# Reading the interface between a minibinder and a putative endonuclease

The target was a putative restriction endonuclease domain-containing protein from Polyangiaceae, and the sequence used may represent just one of its domains. The binding site spanned a helix, neighbouring strands and nearby loops.

Target sequence: MVANVVVVLKAYARAHAGFRVAAGDPGTKLKREPDVLRGPDVAMVRAERRPTGRGEAGWLEGAPELAVEIVGDAQPMSDLLKKATEYLSAGSKLVWLIDATAERVVVLTPPDHVRVLGAGEVLDGGEAFPGLRCEMNALFE

The starting minibinder, 64 residues long: MKEVFEFLIKIAEKFEKAKNKEEAREVYKEFLEEFEELRKNNKKLSARQSRQIFKAVVFFYKPQ

The binder's first helix lay against the target helix bearing S78, L81 and K82, with its N-terminal end beside the target loop at D112. Its third helix crossed the target strands bearing R104, V106, V114 and V116. All structures and effects described here were computed with a structural model, so they are plausible predictions that no measurement has verified.

Each design was made by swapping residues in the incumbent, the best design up to that point. Swap positions always refer to the binder.

## The third helix and the target's strands

As a result of swapping A to M at position 56, predicted affinity increased. The alanine had only grazed target V116, whereas methionine reached target M77, L81, V106 and V116. A long, flexible, nonpolar side chain probably filled hydrophobic space that a methyl group could not. Nearby, binder K55 gained a salt bridge to target E121, while binder F59 shifted away from target M77 and D99. This design became the incumbent.

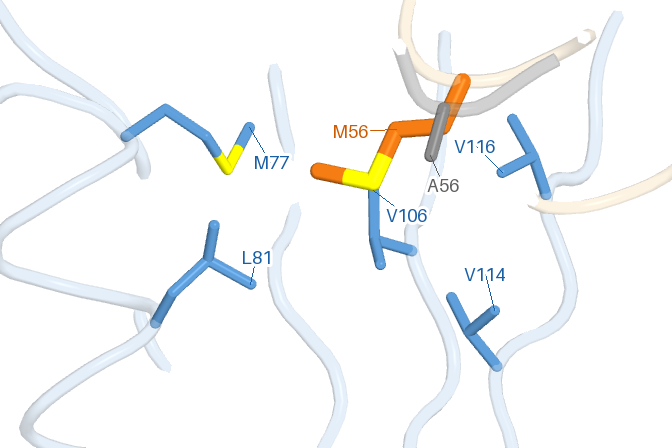
A to M at position 56 beside target M77, L81, V106, V114 and V116, with the old side chain in gray, the new one in orange and target residues in blue. Throughout, dashed lines are the polar contacts of just the one model drawn; the description keeps to bonds found in a majority of the models.

With F to A at position 31, F to Y at position 59 and P to L at position 63, the modelled interface became stronger. Binder F59 had rested against target R104 and V116. The tyrosine lay against target M77, D99, R104 and V106 and hydrogen-bonded to D99, a natural partner for its hydroxyl. Binder L63 reached target M77, where proline had made no lasting contact, and position 31 stayed off the interface. The tyrosine offered an attractive explanation, but its contribution was not isolated. All three swaps joined M56 in the new incumbent.

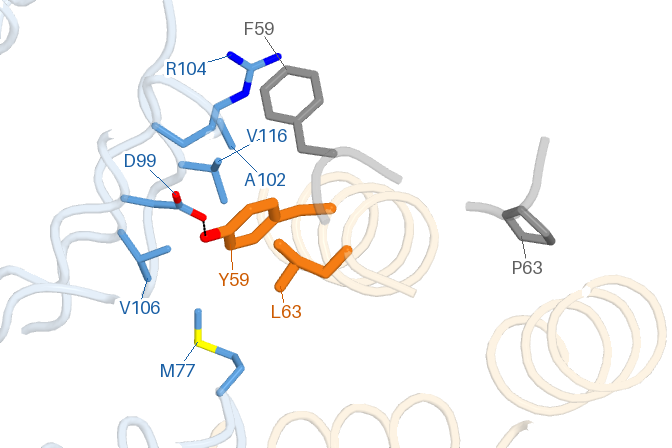
F to Y at position 59 and P to L at position 63, with target M77, D99, R104 and V106.

The design with M to D at position 56 was predicted to perform far worse against the target than the incumbent. Methionine had nestled among target V106, V114 and V116, but with aspartate the binder could not be placed reliably. The likely reason was the cost of stripping water from a short, charged side chain among valines, which offer it no polar partner. M56 stayed.

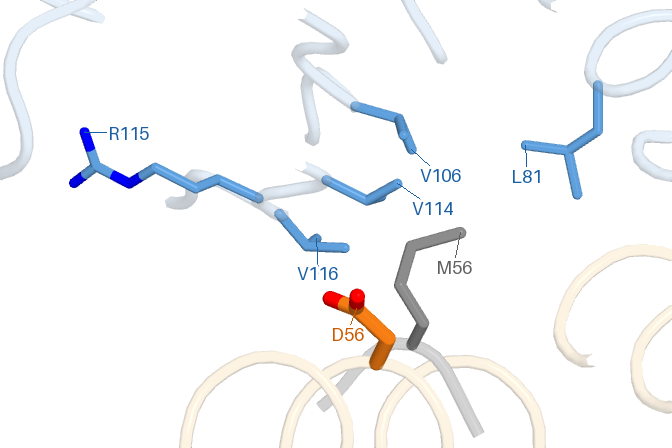
M to D at position 56, with target L81, V106, V114 and V116.

## Along both contact helices

The computed effect of L to Y at position 8, E to D at position 13 and K to I at position 55 was a large drop in target engagement. Binder Y8 still met target V114, but D13 lost the salt bridge to target K82, and I55 lost the hydrogen bond to the backbone of target V116. Binder V4 also let go of target D112. With losses so dispersed, no single swap could be blamed, and none was kept.

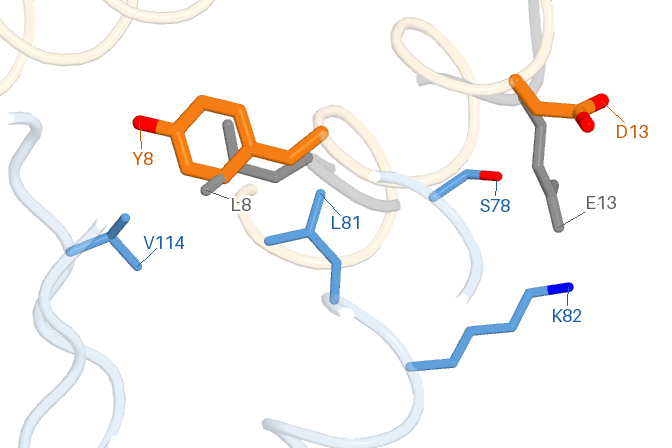
L to Y at position 8 and E to D at position 13, with target S78, L81, K82 and V114.

After a swap of E to A at position 16, predicted affinity fell steeply. The glutamate had leaned on target P76 and hydrogen-bonded to the backbone of target M77 and S78, as well as to the S78 side chain. Alanine maintained none of this. Backbone NH groups at the start of a helix lack their usual partners, so the carboxylate probably served as a cap for the target helix. E16 was retained.

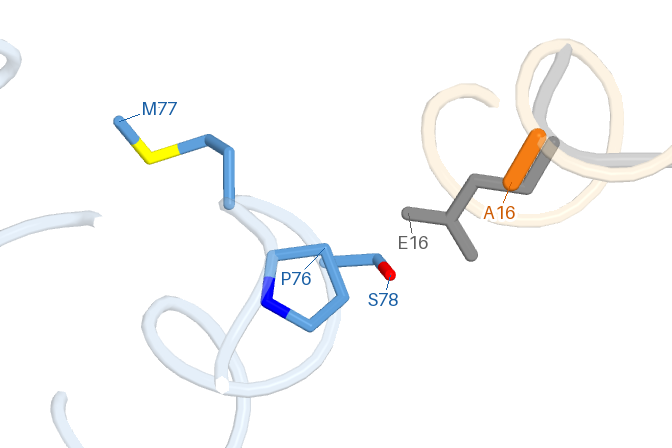
E to A at position 16, with target P76, M77 and S78.

Under L to F at position 8, I to D at position 9 and K to P at position 55, the interface was expected to become much weaker. In the incumbent, L8 had touched target V114, I9 had met target L81 and K82, and K55 had engaged target V116. The variant gave no trustworthy arrangement to compare. Aspartate may have put charge against a leucine, and proline may have disrupted the third helix, but these remained inferences. The incumbent stood.

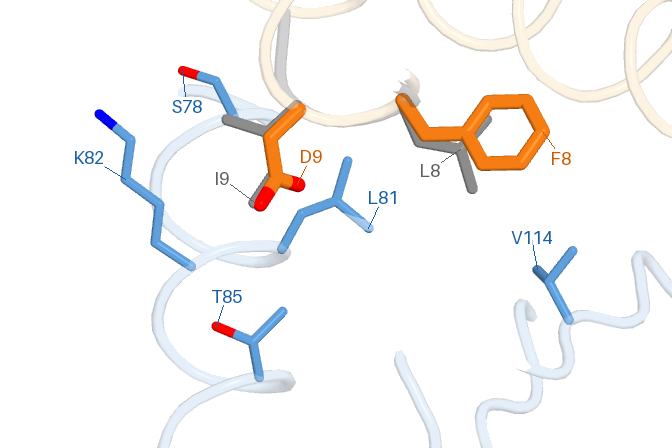
I to D at position 9 and L to F at position 8, overlaid on the incumbent's pose, with target L81, K82 and V114.

The form carrying I to F at position 9, A to S at position 12 and Y to N at position 59 fared far worse than the incumbent in the prediction. Again its placement was too uncertain to read contacts. Asparagine probably could not cover the tyrosine's footprint on target M77, D99, R104 and V106. Phenylalanine might also have crowded target L81 and K82, while serine altered a close approach to target S78. The design was discarded.

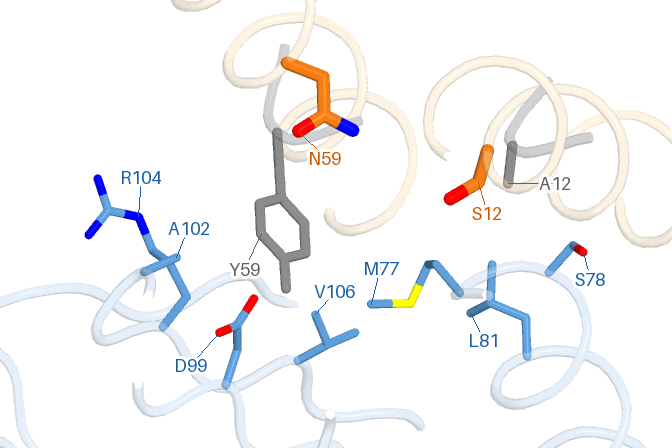
Y to N at position 59 and A to S at position 12, overlaid on the incumbent's pose, with target M77, S78, D99, R104 and V106.

## The first helix and its surroundings

Swapping F to L at position 5 left computed target engagement comparable to the incumbent's. The ring had contacted target T85, L88, L108, D112 and H113, whereas leucine kept only T85 and D112. This position's backbone hydrogen bond to D112 disappeared too, as did the contact between binder L8 and target V114. The contacts did not explain why so much could be lost so cheaply. With no gain, F5 stayed.

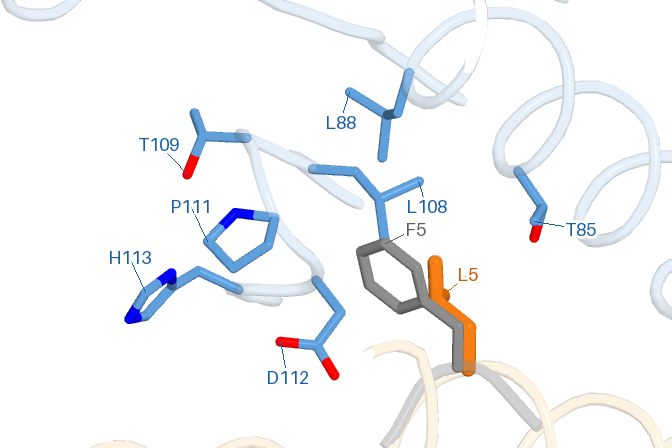
F to L at position 5, with target T85, L88, L108, D112 and H113.

Following E to Q at position 13, predicted affinity held. Glutamine still rested on target S78 but, being neutral, gave up the salt bridge to target K82. That charge pair probably added little, as is common where water competes for both partners. The backbone hydrogen bond between binder V4 and target D112 was also lost without evident cost. The incumbent was unchanged.

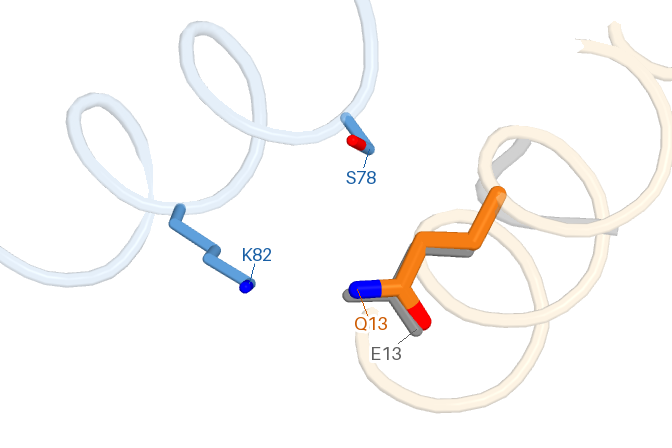
E to Q at position 13, with target S78 and K82.

With K to M at position 2, I to M at position 9 and Y to L at position 59, the modelled interface became much weaker. Binder M2 lost lysine's hydrogen bond to target S89, while M9 preserved contact with target L81 and K82. Binder L59 merely skimmed the tyrosine's patch and had no hydroxyl for target D99. Binder E13 also disengaged from target S78 and K82. Losing the ring was a plausible cause, though the companion swaps prevented a firm assignment. None was carried forward.

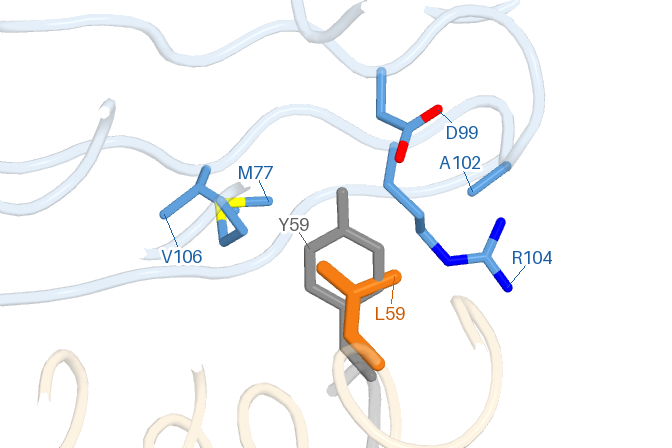
Y to L at position 59, with target M77, D99, A102, R104 and V106.

The design combining K to E at position 2, E to D at position 16 and Q to H at position 49 was predicted to perform on a par with the incumbent. Binder E2 lost the bond to target S89, while H49 reproduced glutamine's contacts with target H113 and the V114 backbone. Binder D16 no longer bonded to target M77, but kept its contact with P76 and its hydrogen bonds to S78. Unlike alanine, the shorter acid apparently preserved enough of the helix cap. The incumbent remained.

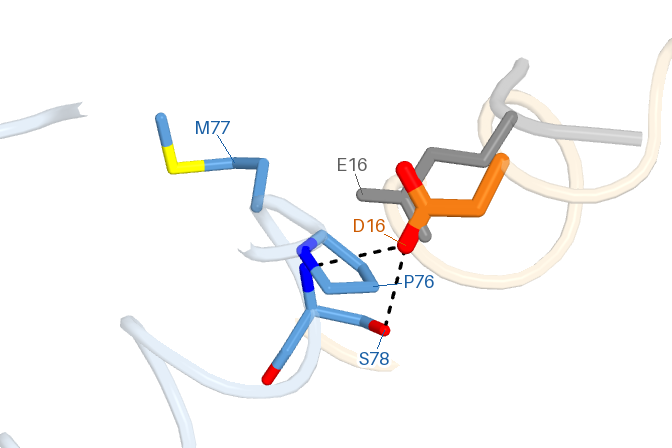
E to D at position 16, with target P76, M77 and S78.

The effect of L to M at position 8 was to reduce predicted target engagement. Methionine kept leucine's contact with target V114 and added L81, yet binder V4 came away from target D112 and binder F5 from target H113. Leucine's branched shape may have seated the start of the helix better, since the earlier design containing Y8 showed these same losses. An added local contact did not ensure a better interface, and L8 stayed.

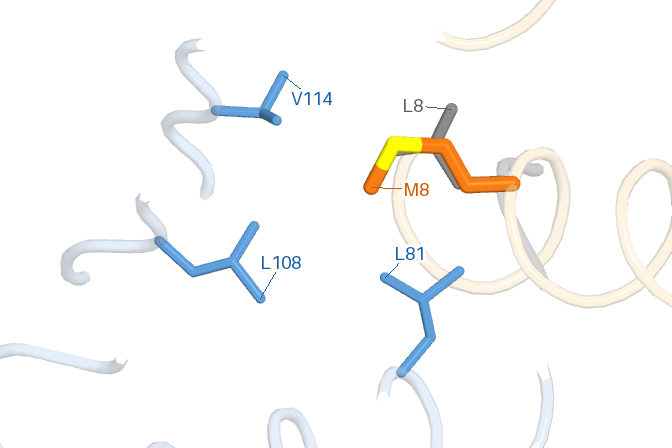
L to M at position 8, with target L81, L108 and V114.

## The edges of the site

As a result of V to G at position 4, computed affinity decreased. Valine had lain against target D112 and made a backbone hydrogen bond to it. Glycine did neither, although binder M1 and K2 picked up backbone bonds to D112. Because the Q13 design had lost V4's hydrogen bond harmlessly, the likelier causes were the missing side-chain contact or glycine's tendency to fray a helix. V4 was kept.

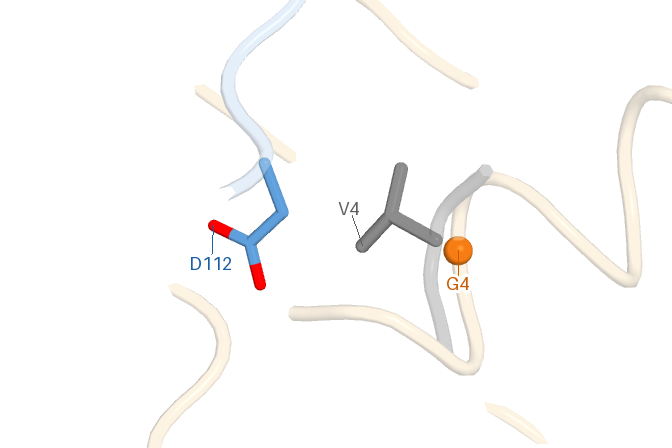
V to G at position 4, with target D112.

Under E to D at position 13, F to V at position 60 and L to V at position 63, the predicted interface became neither stronger nor weaker. Binder D13 lost the salt bridge to target K82. The valines largely withdrew from the surface, where F60 had met target M77 and L81, and L63 had met M77. Binder A12 and M56 gained contact with M77, perhaps compensating. The result suggested that D13 alone had not caused the steep decline seen when it accompanied Y8 and I55. The incumbent kept its place.

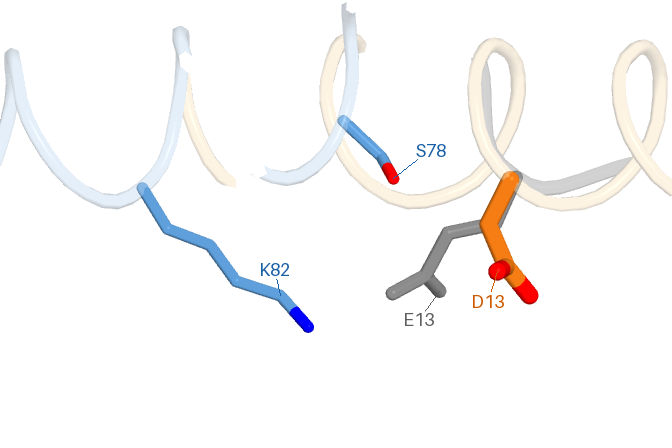
E to D at position 13, with target S78 and K82.

The form with K to F at position 2, Q to E at position 49 and M to E at position 56 performed worse than the incumbent in the model. Binder F2 traded a hydrogen bond to target S89 for packing against T85, S89 and P111. Binder E49 bonded to target H113 instead of the V114 backbone. Binder E56 abandoned the target's valines for a salt bridge with R104, while Y59 lost target V106 and L63 lost target M77. Glutamate's reach toward a charged partner might explain why this design suffered less than the one with D56. It was not adopted.

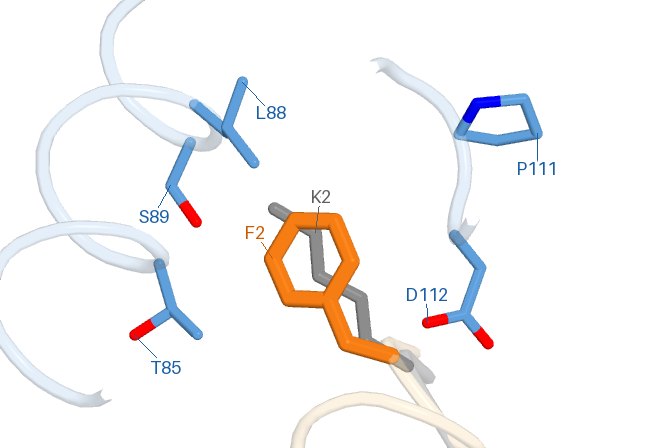
K to F at position 2, with target T85, S89, P111 and D112.

On its own, Q to E at position 49 left expected target engagement comparable to the incumbent's, and was not kept. Glutamine's packing against target H113 and its bond to the V114 backbone again gave way to a hydrogen bond with H113. This even trade pointed to the other swaps in the preceding design, most plausibly the loss of M56.

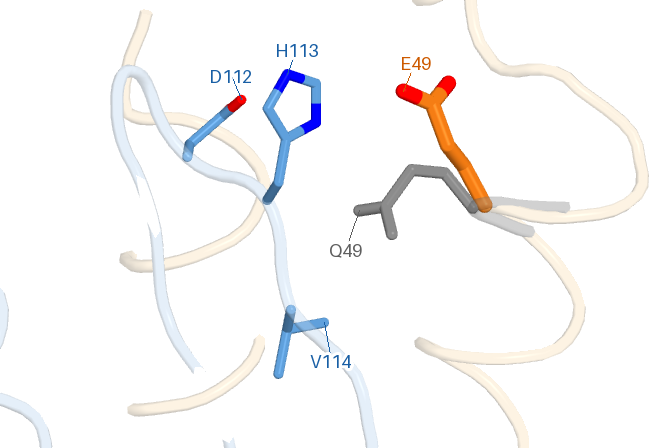
Q to E at position 49, with target D112, H113 and V114.

## The interface as a whole

The best design overall was the second, which was predicted to bind better than the start and had a confidently modelled interface. It carried F to A at position 31, A to M at position 56, F to Y at position 59 and P to L at position 63.

Its sequence: MKEVFEFLIKIAEKFEKAKNKEEAREVYKEALEEFEELRKNNKKLSARQSRQIFKMVVYFYKLQ

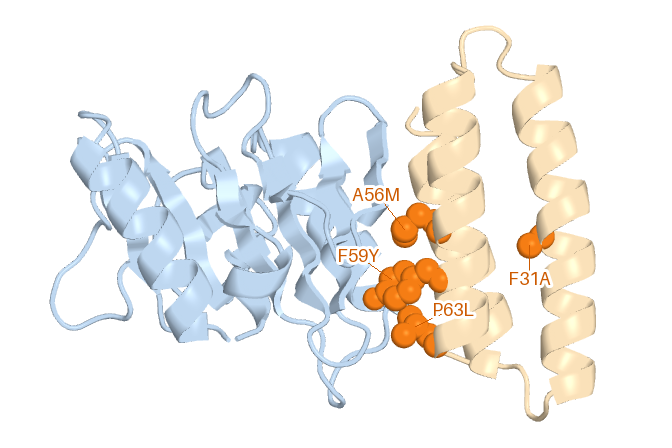
The whole final complex, with the target in pale blue, the binder in pale orange and side chains that differ from the start as orange spheres.

The predictions most clearly favored a long nonpolar side chain at binder position 56, against target V106, V114 and V116, and a carboxylate at position 16 to cap the target helix near S78. They also favored leucine at position 8 and valine over glycine at position 4. Evidence from combined swaps, and therefore less certain, supported tyrosine at position 59 beside target D99 and R104, and keeping isoleucine at position 9 against target L81.

Binder positions 2, 5, 13, 49, 60 and 63 accepted at least some substitutions with little predicted change, despite their contacts. The predictions argued against an acid at position 56, alanine at 16, methionine at 8 and glycine at 4. More tentatively, they discouraged charge at position 9, proline at 55 and removal of the aromatic ring at 59.